Target, a methylated-DNA-[protein]-cysteine S-methyltransferase DNA binding domain-containing protein from Planctomycetota: MSVASTRAQAIAEILWELKKAEKLATLTSIANRAGFAPGTNGRTVATSLKTVRRDWPHLQWWRAVADNGQIDEEQKSYLAEAGFELEPAEDGGAVIESFASQLMLWDEPSDSGD

Starting binder, a 92-residue minibinder: SIAEIAAAFAAGDAESKREFERLKRVARKRPELLKKFEERKRALSGLASAVRSALSDGGKTEKEVKDKYDDWLQAFTIFLLRIKRALAELEQ

The two are predicted to dock like this:
Amino acid sequence: MSVASTRAQAIAEILWELKKAEKLATLTSIANRAGFAPGTNGRTVATSLKTVRRDWPHLQWWRAVADNGQIDEEQKSYLAEAGFELEPAEDGGAVIESFASQLMLWDEPSDSGD
Amino acid sequence: SIAEIAAAFAAGDAESKREFERLKRVARKRPELLKKFEERKRALSGLASAVRSALSDGGKTEKEVKDKYDDWLQAFTIFLLRIKRALAELEQ
């Protein structure tokens, strides 16, 4: 199994954890939860999310948010539909209101290790 | 449509059962692994029951049915991913 496939699978499992908790997570925190280096601003997760979205488009990829809390146009509509409150940004995107309170608090070991 | 959801759910539910039975055969000497997957299957079955209830409730809208199906579909996806990974590791 390739490293990219392993990362994408770990991210998919984390997205399911976020869905169950109805929470969001920054790209850096997702990398740390999955046990791989986040890179600058969680870039390793951003890259692997392309694979997750291709292979499992029904998973809620949009729960993985930029480290700074800025939300692009596509992600904005998904978050709004899920009931998250958003504040408009100048670039046409949004910022999540009470961002810190919407983030997942990881208090149990990851279930990805079988 | 609700009919399309019902058909997709039935097919996926059957697939999850087949793959779980295969895992039980391949991993019979791995009781802790089987315990993990039994717990996961029970959780998936709870979500499946919610889908069946929504499908049988004539008062539910297509969106209400789809919301339950989407919850199950996500759990189902992760369940199969974990089973296929475990089978690949056990069977080499």
């Amino acid at each position: 199994m390739s490293v990219a496939s392993t990362r994408a699978q770990a991210i998919a499992e984390i997205l399911w954890e976020l869905k169950k908790a109805e929470k969001l997570a920054t790209l850096t925190s997702i990398a740390n939860r999955a046990g791989f280096a986040p890179g600058t601003n969680g870039r390793t997760v951003a890259t692997s999310l392309k694979t997750v979205r291709r292979d499992w488009p029904h998973l809620q990829w949009w729960r993985a948010v930029a480290d700074n809390g800025q939300i692009d146009e596509e992600q904005k509509s998904y978050l709004a539909e899920a009931g998250f409150e958003l504040e408009p940004a100048e670039d046409g995107g949004a910022v999540i209101e009470s961002f810190a309170s919407q983030l997942m608090l990881w208090d149990e070991p990851s279930d990805s290790g079988d | 449509s609700i009919a399309e959801i019902a058909a997709a759910f039935a097919a996926g539910d059957a697939e999850s059962k087949r793959e779980f039975e295969r895992l039980k055969r391949v991993a019979r000497k791995r009781p802790e692994l089987l315990k993990k997957f039994e717990e996961r299957k029970r959780a998936l079955s709870g979500l499946a029951s919610a889908v069946r209830s929504a499908l049988s409730d004539g008062g539910k809208t297509e969106k209400e049915v789809k919301d339950k199906y989407d919850d199950w579909l996500q759990a189902f996806t992760i369940f199969l991913l974990r089973i296929k990974r475990a089978l690949a590791e056990l069977e080499q």

The site combines a helical stretch of the target (Gln9, Ala12, Glu13, Trp16, Lys19) with a loop (Trp56, His58, Leu59, Gln60), and the acidic C-terminal tail lies nearby. The binder meets it mainly through helix 3, with some help from helix 2. All structures and effects on binding here are computed predictions, not measurements.

## Variant 1: L73N

Binder Leu73, on helix 3, rests against the target's His58. Is the L73N variant a weaker or stronger partner for the target?

Result: Stronger, by prediction, and it becomes the current lead. Asn73 still touches His58. A polar amide may suit this histidine better than a hydrocarbon does, though no new hydrogen bond appears.

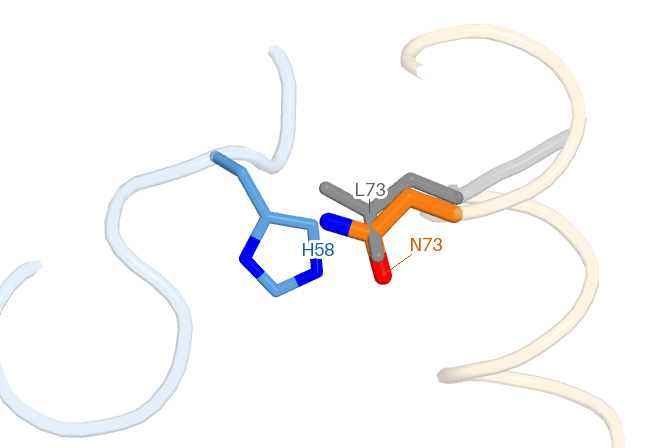
L73N beside target His58, with the old side chain gray, the new one orange and target residues blue. The close-ups each come from a single predicted structure, whose polar contacts are dashed; the text counts only contacts that most of the models share.

## Variant 2: I78Q

Binder Ile78, on helix 3, nestles among the target's Ala12, Glu13 and Trp16. Does I78Q leave binding unchanged?

Result: No, predicted binding drops sharply, and the lead stands. The variant cannot be placed reliably on the target. Burying a polar group against alanine and tryptophan is probably costly.

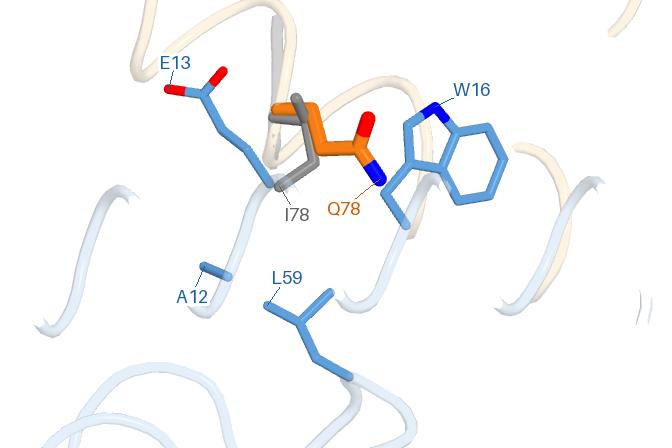
I78Q laid onto the earlier design's pose, with target Ala12, Glu13, Trp16 and Leu59.

## Variant 3: R85E

In the current lead, Arg85 of helix 3 forms a salt bridge with target Glu13 and a hydrogen bond to the backbone of target Ser112. Would R85E be preferred for engaging the target?

Result: No, the lead is predicted to bind far better and is kept. No dependable binding mode emerges. Reversing the charge likely turns attraction to Glu13 into repulsion.

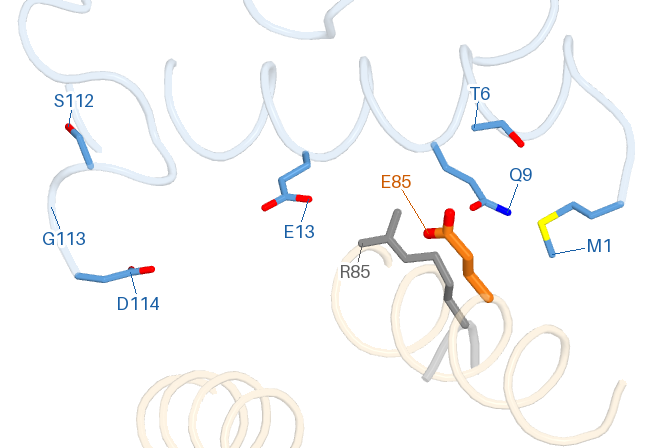
R85E near target Gln9, Glu13 and Ser112.

## Variant 4: N73S

Binder Asn73 lies against target His58. Does N73S improve binding?

Result: No, it makes predicted binding worse, so Asn73 stays. Ser73 still touches His58, and binder Ile78 gains contact with target Leu59, but binder Thr77 loses its packing and hydrogen bond with His58. Serine may be too short to hold the histidine in position.

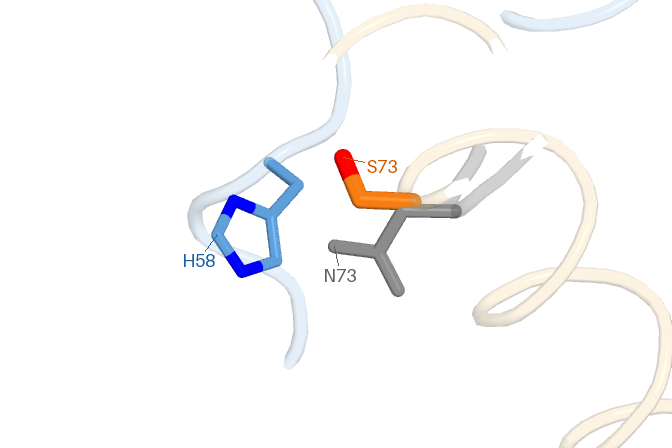
N73S beside target His58.

## Variant 5: D70S

Binder Asp70, on helix 3, makes no lasting contact with the target. What does D70S do to binding?

Result: It enhances predicted binding, and the mutation joins L73N in the lead. Ser70 makes no lasting contact either, so the contacts do not explain the gain. Shedding a negative charge might help indirectly.

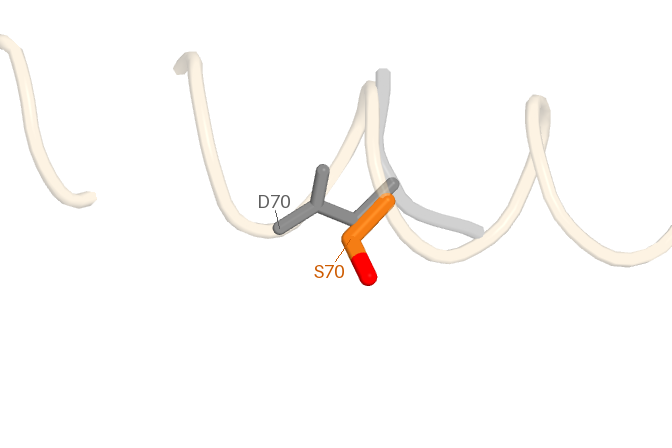
D70S, with no target residue close enough to be drawn.

## Variant 6: D71I

Binder Asp71, on helix 3, forms a salt bridge with target Lys19. Is the D71I variant a weaker or stronger partner?

Result: Much weaker, the prediction suggests, and it is set aside. Its position on the target becomes uncertain. Isoleucine cannot pair with lysine's charge, and that pairing may anchor this end of the helix.

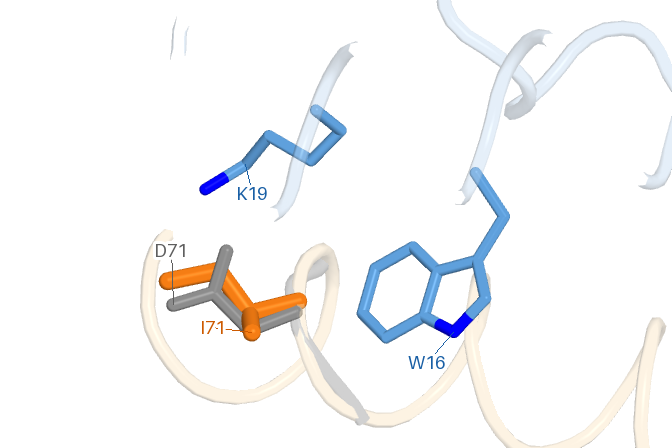
D71I laid onto the earlier design's pose, with target Trp16 and Lys19.

## Variant 7: L81V

Binder Leu81, on helix 3, sits against the target's Gln9 and Trp56. Does L81V leave binding unchanged?

Result: No, computed binding falls steeply, and the lead is retained. Val81 touches the same two residues, but with one carbon fewer it probably fills the space less well.

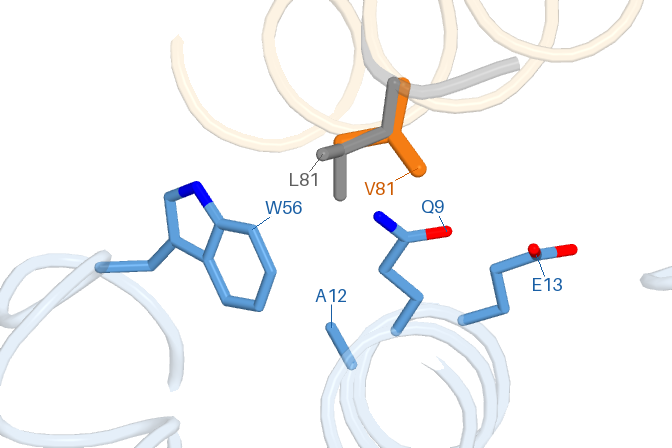
L81V among target Gln9, Ala12, Glu13 and Trp56.

## Variant 8: L47A

Binder Leu47 reaches from helix 2 to target Trp16. Would L47A be preferred over the current lead?

Result: No, the lead is expected to bind better and remains in place. Ala47 has no stable target contact, and binder Lys36 loses touch with target Asp114. A methyl group seems too small to cover the tryptophan ring.

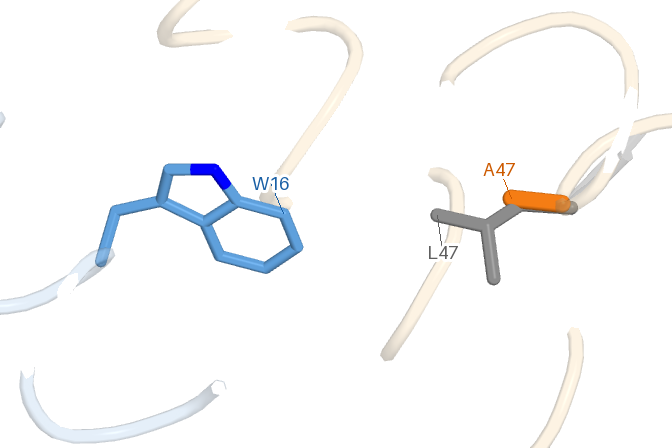
L47A near target Trp16.

## Variant 9: R82F

Binder Arg82, on helix 3, lies along target Glu13 and forms salt bridges with both Glu13 and Asp111. Does R82F improve binding?

Result: No, it makes predicted binding far worse and is discarded. The model finds no convincing arrangement of the complex. A neutral aromatic ring presumably leaves both carboxylates without their partner.

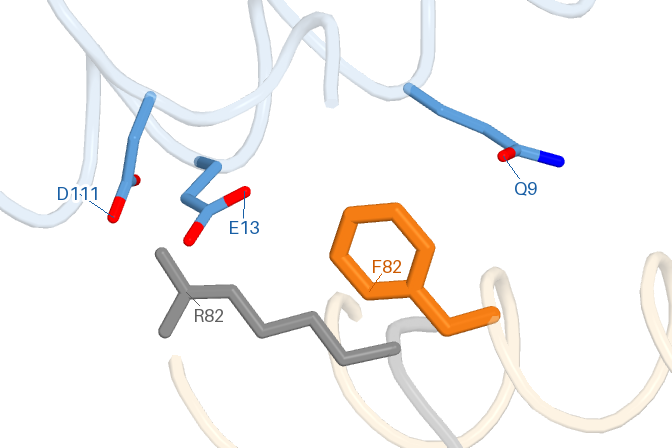
R82F near target Gln9, Glu13 and Asp111.

## Variant 10: L47E

Binder Leu47 leans on the ring of target Trp16. What does L47E do to binding?

Result: It impairs modelled binding, so Leu47 stays. Glu47 has no consistent target contact despite being longer than alanine. Together, the two mutations suggest that this position needs both reach and a nonpolar surface.

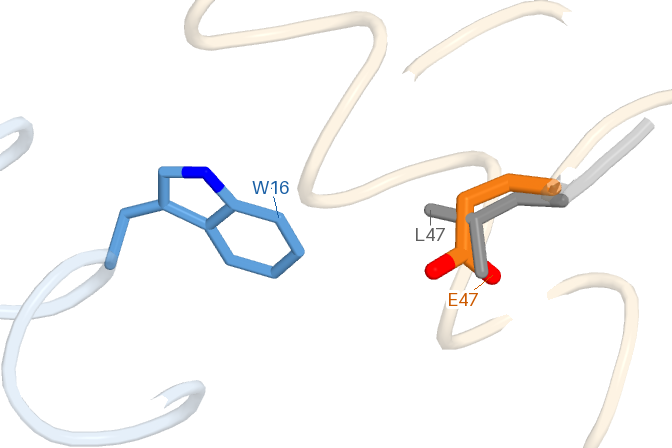
L47E near target Trp16.

## Variant 11: L81I

Binder Leu81 fills the space beside target Gln9 and Trp56. Is the L81I variant a weaker or stronger partner?

Result: Stronger, as modelled, and the lead now carries L73N, D70S and L81I. Ile81 keeps both contacts. Elsewhere, binder Arg40 gains a hydrogen bond to the backbone of target Asp111, while binder Lys36 stops packing against target Asp114. Isoleucine branches like valine but retains leucine's volume, so the likely benefit is a better shape with no loss of bulk.

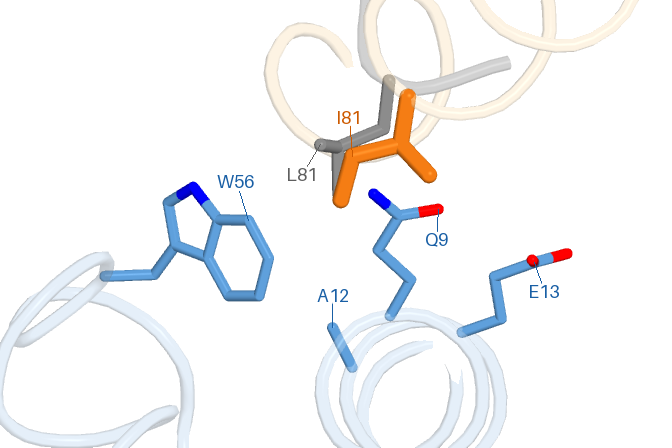
L81I among target Gln9, Ala12, Glu13 and Trp56.

## Variant 12: Q74N

Binder Gln74, on helix 3, touches the target's Trp16, Leu59 and Gln60. Does Q74N leave binding unchanged?

Result: No, predicted binding goes down, and the lead holds. Asn74 keeps Trp16 and Leu59 but trades Gln60 for Lys19, and binder Leu47 comes away from Trp16. The shorter amide apparently spans the target's helix and loop less well.

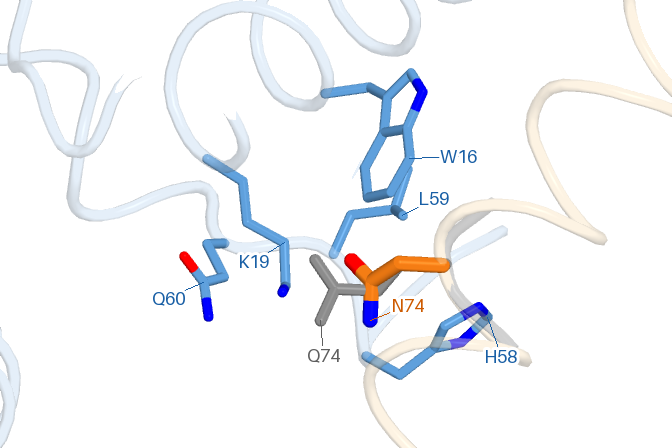
Q74N with target Trp16, Lys19, Leu59 and Gln60.

## Variant 13: R82L

Binder Arg82 contacts target Glu13 and Asp111, pairing with both charges. Would R82L be preferred over the current lead?

Result: No, the lead is computed to bind far better and is kept. Leu82 touches only Glu13, with no salt bridge. Binder Lys36 also loses its salt bridge to target Asp114, and binder Arg40 its bonds to Asp111. As with phenylalanine, the missing positive charge is the probable cause, here seemingly loosening the whole tail.

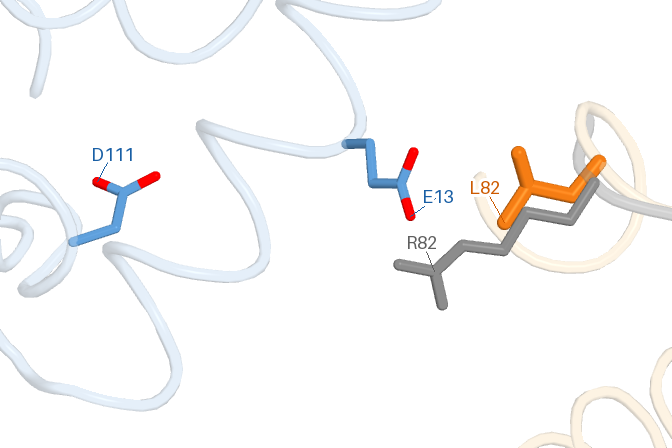
R82L between target Glu13 and Asp111.

## Variant 14: Q74T

Binder Gln74 links target Trp16 with Leu59 and Gln60 in the loop. Does Q74T improve binding?

Result: No, it makes predicted binding much worse, so Gln74 stays. Thr74 reaches only Trp16, and binder Leu47 again loses that residue. Threonine is shorter still than asparagine, which supports the idea that length matters here.

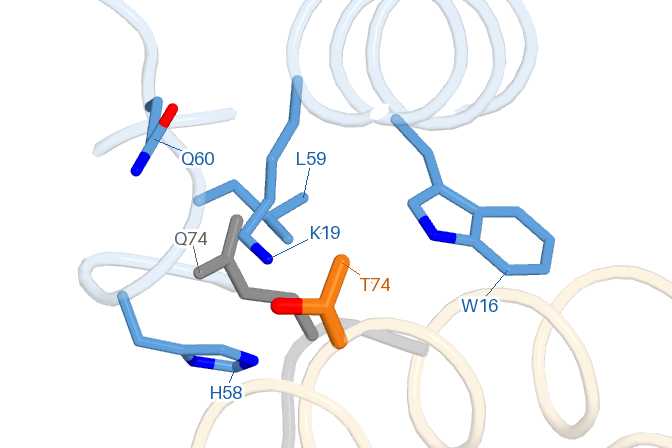
Q74T with target Trp16, Lys19, Leu59 and Gln60.

## Variant 15: I78R

Binder Ile78 touches target Ala12 and Trp16, as well as the acidic Glu13. What does I78R do to binding?

Result: It severely impairs predicted binding and is not carried forward. The complex has no well-defined orientation. Although arginine could in principle pair with Glu13, this result and I78Q both suggest a spot suited to a compact hydrophobic side chain.

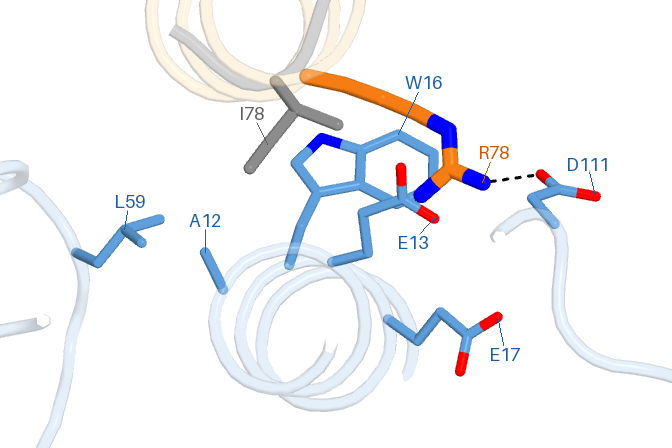
I78R laid onto the earlier design's pose, with target Ala12, Glu13, Trp16 and Leu59.

## Variant 16: R40L

Binder Arg40, on helix 2, forms salt bridges with target Asp111 and Asp114 and a hydrogen bond to the Asp111 backbone. Is the R40L variant a weaker or stronger partner?

Result: Far weaker, by prediction, leaving the lead unchanged. Leu40 makes no persistent target contact. The binder also loses the salt bridges from Lys36 to Asp114 and from Arg82 to Asp111, and Leu47 slips off Trp16. The basic residues appear to hold the tail cooperatively.

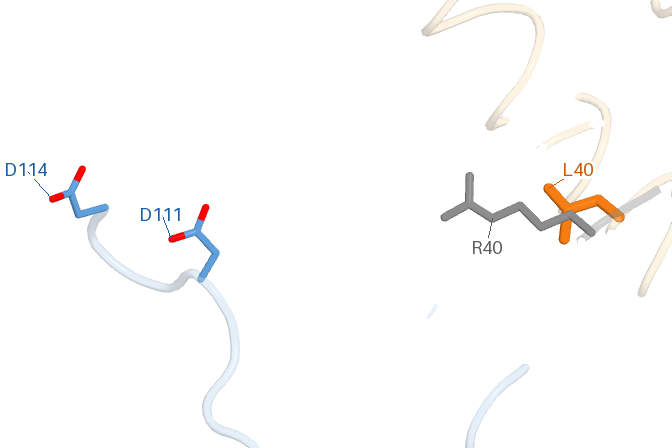
R40L near target Asp111 and Asp114.

## What this target wants

The best design carries D70S, L73N and L81I. It is predicted to bind far better than the starting binder, with a confidently modelled interface.

Final sequence: SIAEIAAAFAAGDAESKREFERLKRVARKRPELLKKFEERKRALSGLASAVRSALSDGGKTEKEVKDKYSDWNQAFTIFLIRIKRALAELEQ

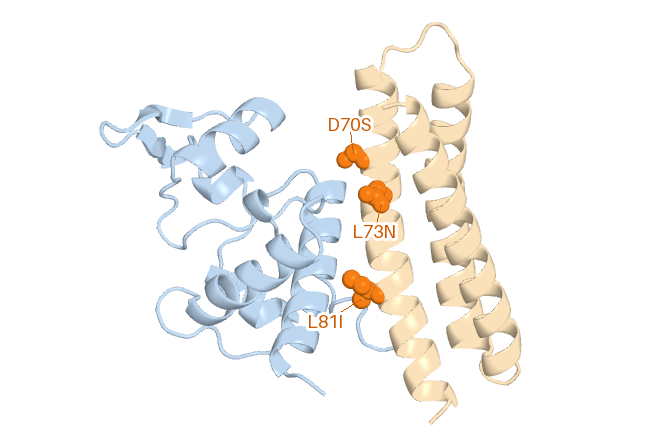
The final complex, with the target pale blue, the binder pale orange and the side chains that differ from the start as orange spheres.

The predictions favor a well-filled hydrophobic center: binder Ile78 against target Ala12 and Trp16, Leu47 on Trp16, and Ile81 beside Gln9 and Trp56. At the target's loop they favor polar side chains with enough reach, namely Gln74 spanning from Trp16 to Leu59 and Gln60, and Asn73 beside His58, which also hydrogen-bonds to binder Thr77.

Around that center, they favor complementary charges. Binder Asp71 pairs with target Lys19, while binder Lys36, Arg40, Arg82 and Arg85 meet the acidic patch of Glu13, Asp111 and Asp114. Away from direct contact, serine is preferred to aspartate at binder position 70.

The changes to avoid, on these predictions, are polar or charged residues at binder positions 47 and 78, smaller side chains at 47, 73, 74 and 81, and removing or reversing the charge at 40, 71, 82 or 85.